Q: How does the starting minibinder sit on its target, pyroglutamyl-peptidase I from Fasciola?

Target: MLDTSGKNTALIVVTGFGPFGEITTNSSSVAVEELKALWNANVELAQSSLRLSTVTQIPVTYKAVGKVVDEIWNENPTLVIHVGVDQSASAITLEQQAFNHSYSMPDACGLLCDRAGFCLSEGCDSLFCGLDLSRTVDHLNELGFKAQLSSFPGLYLCGYIYYRSLSKHHEKVAFVHVPPIGTSFSAQYLARALFEIILDLAQQRGVTVPMIQFNSEI

Starting design: SEELEKKQEKFAKTLLKAYEKNGKDPKKLLAALKKKYGSNEFFSDHDAIELLGVSHVFADGEIGKKQLKAYFERSKIAREALKAFAKAD

Modelled complex:
Amino acid sequence: MLDTSGKNTALIVVTGFGPFGEITTNSSSVAVEELKALWNANVELAQSSLRLSTVTQIPVTYKAVGKVVDEIWNENPTLVIHVGVDQSASAITLEQQAFNHSYSMPDACGLLCDRAGFCLSEGCDSLFCGLDLSRTVDHLNELGFKAQLSSFPGLYLCGYIYYRSLSKHHEKVAFVHVPPIGTSFSAQYLARALFEIILDLAQQRGVTVPMIQFNSEI
Amino acid sequence: SEELEKKQEKFAKTLLKAYEKNGKDPKKLLAALKKKYGSNEFFSDHDAIELLGVSHVFADGEIGKKQLKAYFERSKIAREALKAFAKAD
């Protein structure tokens, strides 16, 4: 339990992507910005050891992702959650692994991955999340969210950022794919799901998490 | 040509349907592809995962028709997969 004197502060970093392809507004950044607002309004969290930092509008480029990952991990966070949109998803999706290879598409700036499609020059073909994501998914479903696990995070910048972070600390990072904001999923719905994911994963990291109750607005 | 682009788009959509039919599990998809197209050589694990990844980013709208076409132009394995897929259908 880490609960006092600044040295017990648990830094949680949550990221979202900016525009790409035909997507002018990325639901991942919108959801993370809504999460920030929800978090800052919570009195119990303000009195806790948990501190939230968000990095939104990350350019969908190999260079920007590499820089952001290095900057995040230099801050020695307790937990990192990368959030991306999956336009075809119908549920909150927690990704169990990422691949070190097959990044064959040009990024948003038209540039190919430097390392012939490998995320890192040396590394395992795949890396697995060291957190118990099935527990988190079960918790979300018990609360009334649509949530699922996935073994394929994609082979674009979502997979790329996840592999990079897993290679730093596989026990401290998760990736969440969110469905697009629209008639089926509101920004508030997604932000509330992310909020619950943070609390469960922070607890798995050994952080004392305050009891938080929401109105029944799922 | 426009006909070739349509075949490339159809390939991407069909590969994703096969992925979904195989429980959204890349290993099961790979096994199904090897069985259908040849168990011993056509697709390494990396090749199958790459083709699935490109198909997914196209279907999600992260890349368009021009980028998909460019991928098939620069990737021998993608062209071989497209030929094998066209024969089996």

A: Every structure and outcome here is computed, not measured. The binder leans mainly on helix 3. Its His46, Ile49, Glu50 and Val54 lie along the target's stretch from Phe99 to Met105, joined by Ile63 from a loop and Tyr71 and Arg74 from helix 4. Binder Tyr19, Pro26 and Leu52 gather around target Phe152, while binder Val57 and Glu62 meet target Tyr156.

Q: What does p.Pro26Ile/p.Asp60Lys do, in binder helices 2 and 3?

A: Predicted affinity increases, and this variant becomes the working design. Ile26 keeps proline's contact with target Phe152 and also reaches Phe99. Asp60 touched target Gln87 and sat near the like-charged Asp86; Lys60 rests against that aspartate. Added nonpolar contact and relieved repulsion could both help, although binder Ile49 leaves target Leu155.

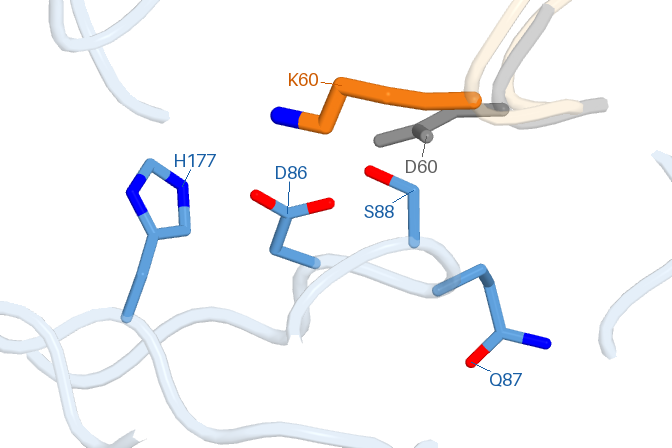
The p.Asp60Lys site, with the old side chain gray, the new one orange, and target Asp86, Gln87, Ser88 and His177 blue. In every panel, a dashed line is a polar contact in that particular model; some don't hold up in repeat predictions, and the text doesn't count them.

Q: What about p.His46Asn/p.Arg74Glu, in helices 3 and 4?

A: Predicted affinity decreases. Asn46 hydrogen-bonds to target His101 but lacks histidine's bond to Asp125. Glu74 gives up arginine's bond to the target's Ser104 backbone, and binder Ile26 trades target Phe152 for a backbone bond to Ser151. Either substitution could be responsible.

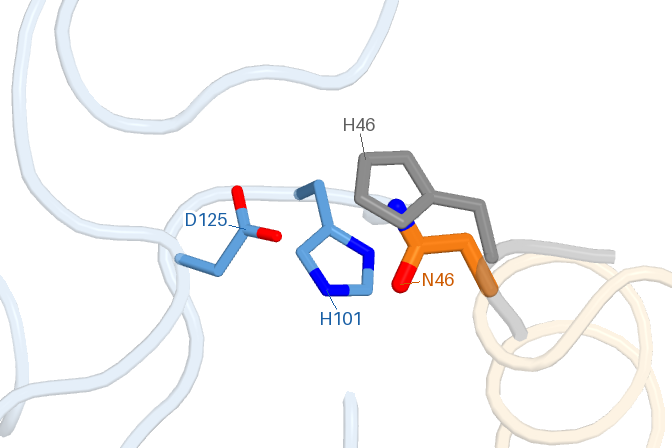
Binder p.His46Asn beside target His101 and Asp125.

Q: And p.Val54Ile/p.Arg74Tyr, in the same helices?

A: There is a large decrease in predicted affinity. Val54 lay against target Met105 and Arg74 bonded to target Ser104, but the variant cannot be placed reliably, so its contacts offer no explanation.

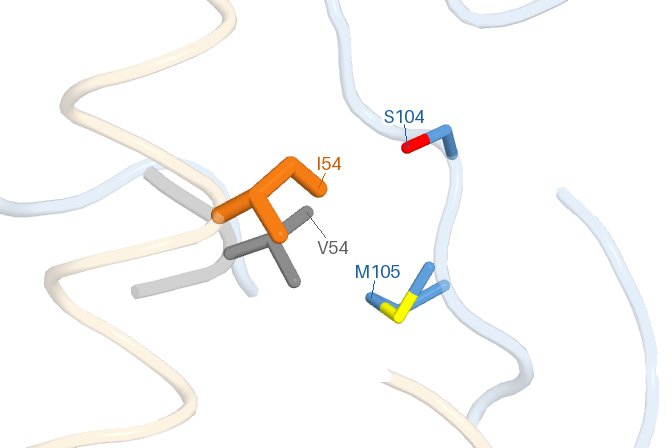
Binder p.Val54Ile with target Ser104 and Met105.

Q: How does p.Val57Phe/p.Lys60Leu fare, within helix 3?

A: Predicted affinity decreases sharply, and the binding mode is uncertain. Phenylalanine may be too bulky where valine met target Tyr156, and leucine removes the positive charge beside target Asp86.

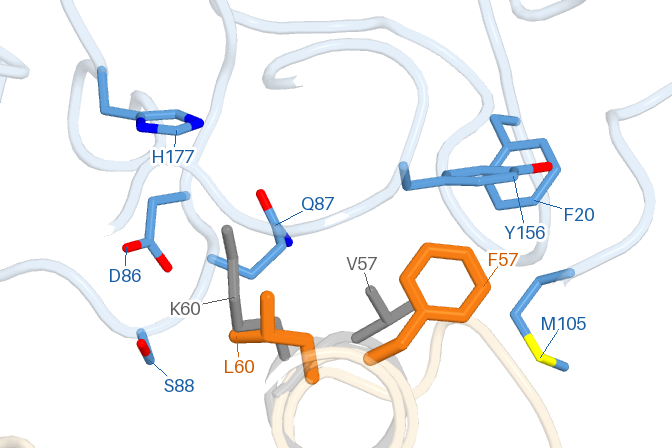
Binder p.Val57Phe/p.Lys60Leu among target Phe20, Asp86, Met105 and Tyr156.

Q: What happens with p.Glu50Leu/p.Tyr71Ala, in helices 3 and 4?

A: This pair greatly decreases predicted affinity, leaving no dependable structure. Leucine may suit target Ser102 and Ser104 less well than the polar glutamate did, while alanine removes the ring that covered target Met105.

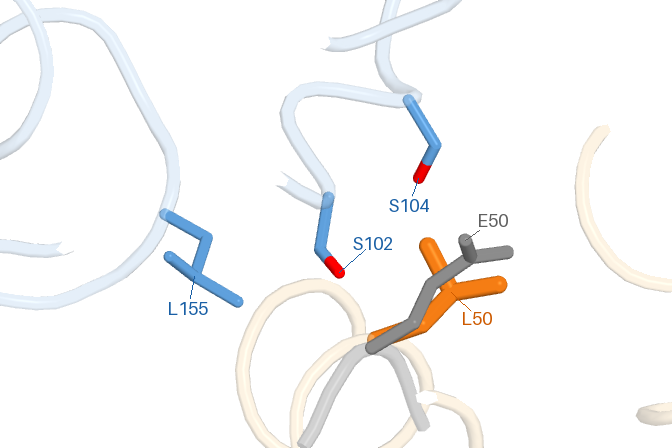
Binder p.Glu50Leu overlaid on the earlier design's pose, near target Ser102, Ser104 and Leu155.

Q: And p.Glu50Ile/p.Glu62Gln, in helix 3 and the following loop?

A: Predicted affinity decreases steeply, with no trustworthy placement. Isoleucine would bring a nonpolar group to the target's serines, and glutamine neutralizes a residue that lay against target Phe20 and Tyr156. Their effects cannot be separated.

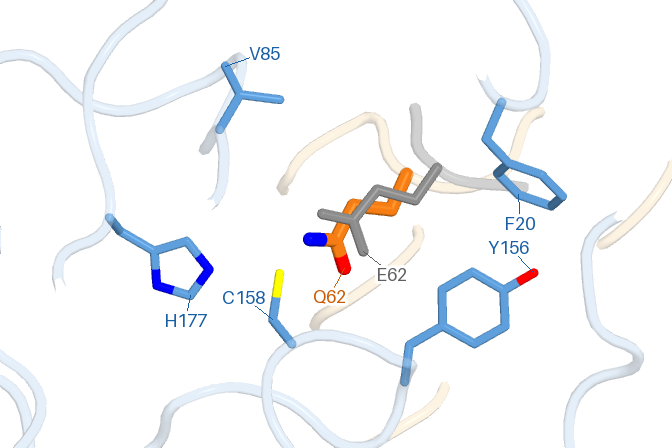
Binder p.Glu62Gln with target Phe20, Val85 and Tyr156.

Q: What comes of p.Glu50Asp/p.Lys60Arg, both in helix 3?

A: Predicted affinity decreases. Yet Asp50 stays against target Ser102 and hydrogen-bonds to Ser104, Arg60 adds a salt bridge to target Asp86, and binder Tyr71 gains contact with target Ser104. These contacts do not explain the decline.

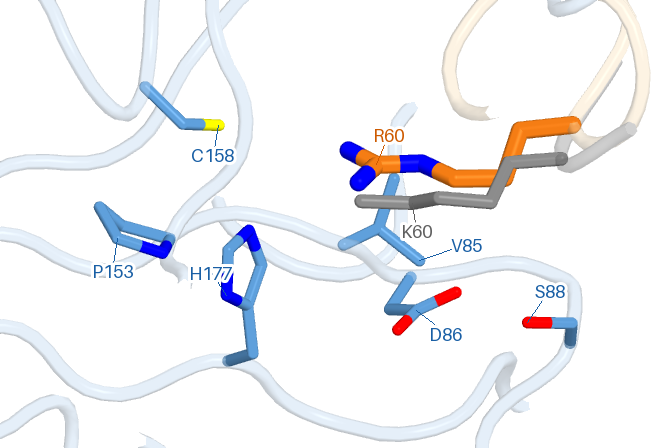
Binder p.Lys60Arg near target Val85, Asp86 and Pro153.

Q: What does p.Lys60Arg do alone?

A: It increases predicted affinity and joins the working design. Where lysine simply touched target Asp86, arginine forms a salt bridge, plausibly helped by its broad guanidinium group. This also identifies p.Glu50Asp as the previous variant's liability, suggesting that side-chain length matters there.

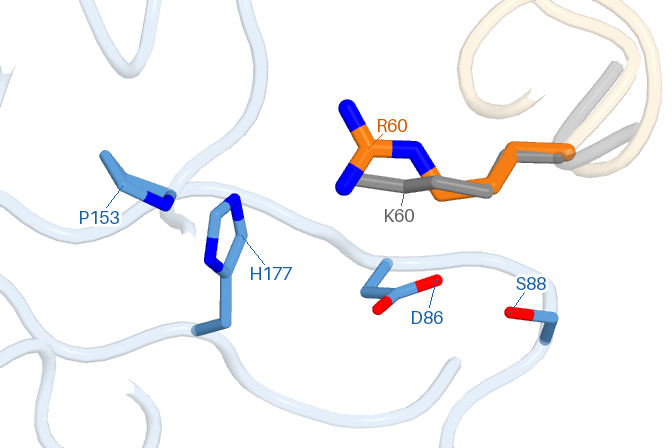
Binder p.Lys60Arg with target Asp86, Ser88, Pro153 and His177.

Q: How about p.His46Asn/p.Val54Met, along helix 3?

A: The result is a decrease in predicted affinity. Asn46 still touches target His101 but again lacks the bond to Asp125. Met54 loses valine's steady contact with target Met105, perhaps because a flexible chain settles less readily there.

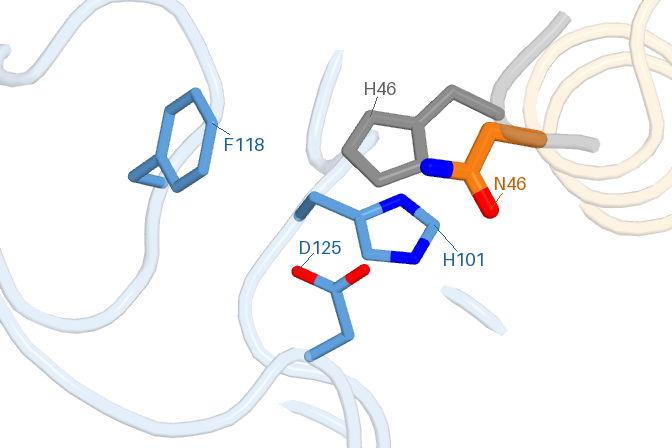
Binder p.His46Asn with target His101, Phe118 and Asp125.

Q: And p.Glu50Arg/p.Arg74Ala, in helices 3 and 4?

A: Predicted affinity decreases greatly. Arg50 keeps target Ser102 but loses Ser104, whose backbone also loses its bond from binder position 74. Binder Ile49 leaves target His101, and binder Val54 and Tyr71 leave target Met105. This side of the interface seems to loosen, despite new contacts from binder Tyr19 to target Ser150 and Phe152, and from binder Lys24 to target Gln148.

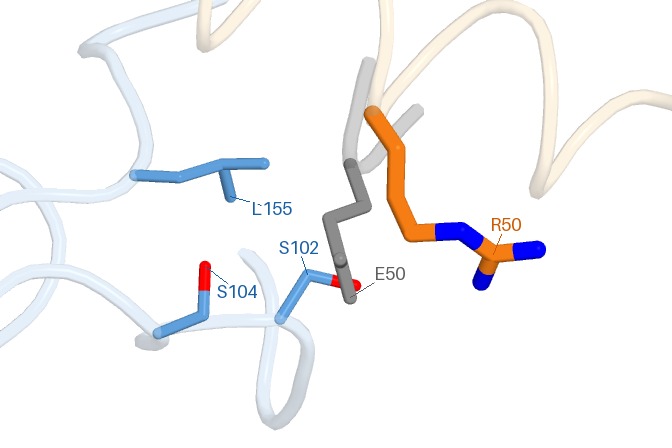
Binder p.Glu50Arg beside target Ser102, Ser104 and Leu155.

Q: What follows from p.Gly53Glu/p.His56Leu, in helix 3?

A: Predicted affinity shows a large decrease, and no clear binding arrangement emerges. Gly53 only grazed target Phe152 and Leu155, while His56 leaned on that phenylalanine. A charged side chain may fit poorly in glycine's space, though this pair cannot establish that.

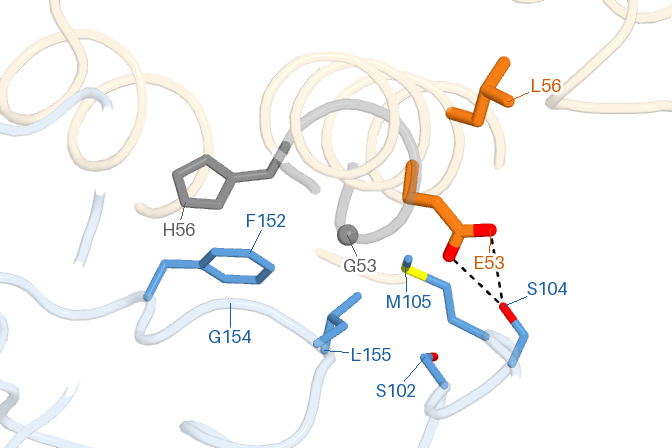
Binder p.Gly53Glu/p.His56Leu near target Phe152, Gly154 and Leu155.

Q: What about p.Leu52Phe/p.His56Leu, in the same helix?

A: Predicted affinity increases, and both substitutions carry forward. Like their predecessors, both residues touch target Phe152, whose ring may prefer these aromatic and aliphatic neighbors. Binder Tyr19 gains hydrogen bonds to target Ser150 and the backbones of Ser151 and Phe152, while binder Glu50 and Tyr71 lose target Ser104 and Met105, respectively. Leu56 being tolerated here points toward Glu53 as the earlier problem.

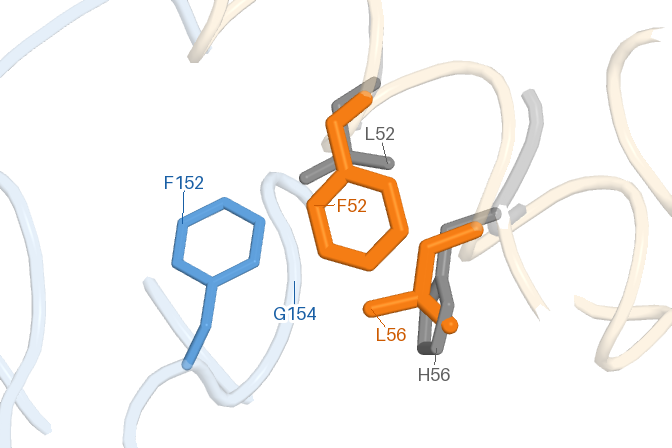
Binder p.Leu52Phe/p.His56Leu with target Phe152 and Gly154.

Q: How does p.Leu56Thr/p.Ile63Tyr do, in helix 3 and the loop after it?

A: It decreases predicted affinity. Tyr63 retains isoleucine's contacts with target Met105 and Tyr156 and adds Pro106, including a bond to its backbone. However, Thr56 loses target Phe152, and binder Arg60 loses a salt bridge to target Glu95 and a bond to the Pro153 backbone. The losses apparently outweigh the gains.

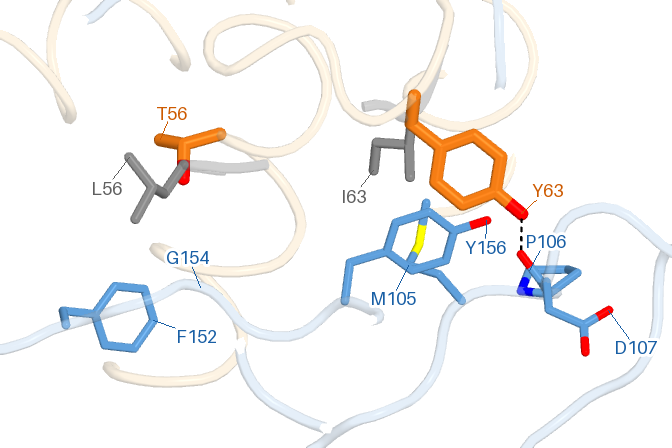
Binder p.Leu56Thr/p.Ile63Tyr among target Met105, Pro106, Phe152 and Tyr156.

Q: And p.Leu16Ala/p.Val54Ile, in helices 1 and 3?

A: Predicted affinity increases, making this the working design. Leu16 only brushed target Ser88, and alanine has no steady partner. Ile54 meets target Met105 as valine did, possibly filling the space better. Binder Tyr19, Ile49 and Leu56 lose packing against target Phe152, so the contacts do not readily explain the gain. The earlier drop with Ile54 may reflect its companion Tyr74, although the surrounding design also differed.

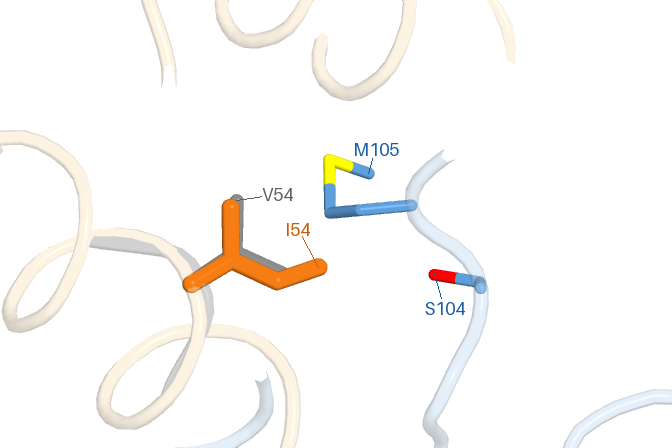
Binder p.Val54Ile beside target Ser104 and Met105.

Q: What does p.Arg60Phe/p.Gln67Ile do, in helices 3 and 4?

A: Predicted affinity decreases sharply, without a reliable model of the complex. Phenylalanine cannot reproduce arginine's salt bridge to target Asp86 or its bond to the Pro153 backbone. Nor can isoleucine replace glutamine's bond to the target's Pro106 backbone. Either loss may matter.

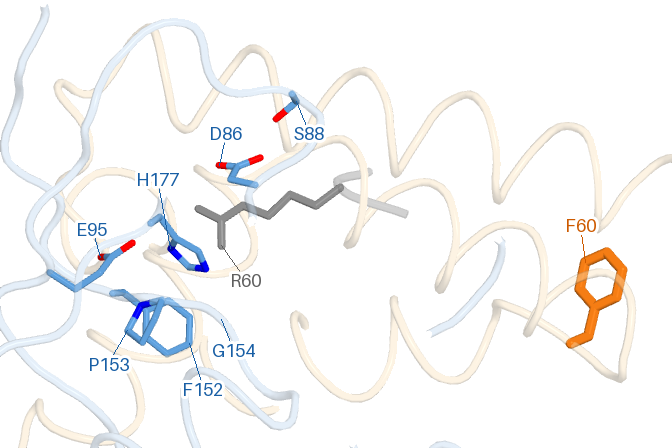
Binder p.Arg60Phe overlaid on the earlier design's pose, near target Asp86, Glu95 and Pro153.

Q: Which design comes out best overall?

A: The one carrying p.Leu16Ala/p.Pro26Ile/p.Leu52Phe/p.Val54Ile/p.His56Leu/p.Asp60Arg. Its predicted affinity is far above the starting design's, and its interface is modelled with confidence.

Final design: SEELEKKQEKFAKTLAKAYEKNGKDIKKLLAALKKKYGSNEFFSDHDAIELFGISLVFARGEIGKKQLKAYFERSKIAREALKAFAKAD

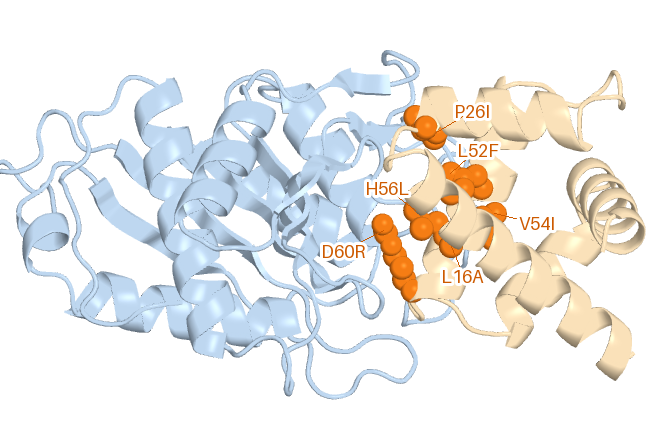
The final complex, with the target pale blue, the binder pale orange, and side chains that differ from the start as orange spheres.

Q: What does this target want from a binder?

A: The predictions most clearly favor arginine at binder position 60, facing target Asp86; the other preferences are inferred from paired substitutions. They favor nonpolar side chains around target Phe152, notably binder Ile26 and Phe52, and branched ones at binder positions 54, 57 and 63 against target Met105 and Tyr156.

They also favor keeping the binder's polar residues: His46 at target His101, Glu50 at Ser102, Arg74 at Ser104, Gln67 at Pro106, and Glu62 beside the target's Phe20 and Tyr156. Every variant replacing binder His46, Glu50 or Arg74 has lower predicted affinity, even with aspartate at 50. The predictions likewise argue against an acidic or nonpolar residue at binder position 60 and, more tentatively, against glutamate at 53, a bulky ring at 57 or alanine at 71.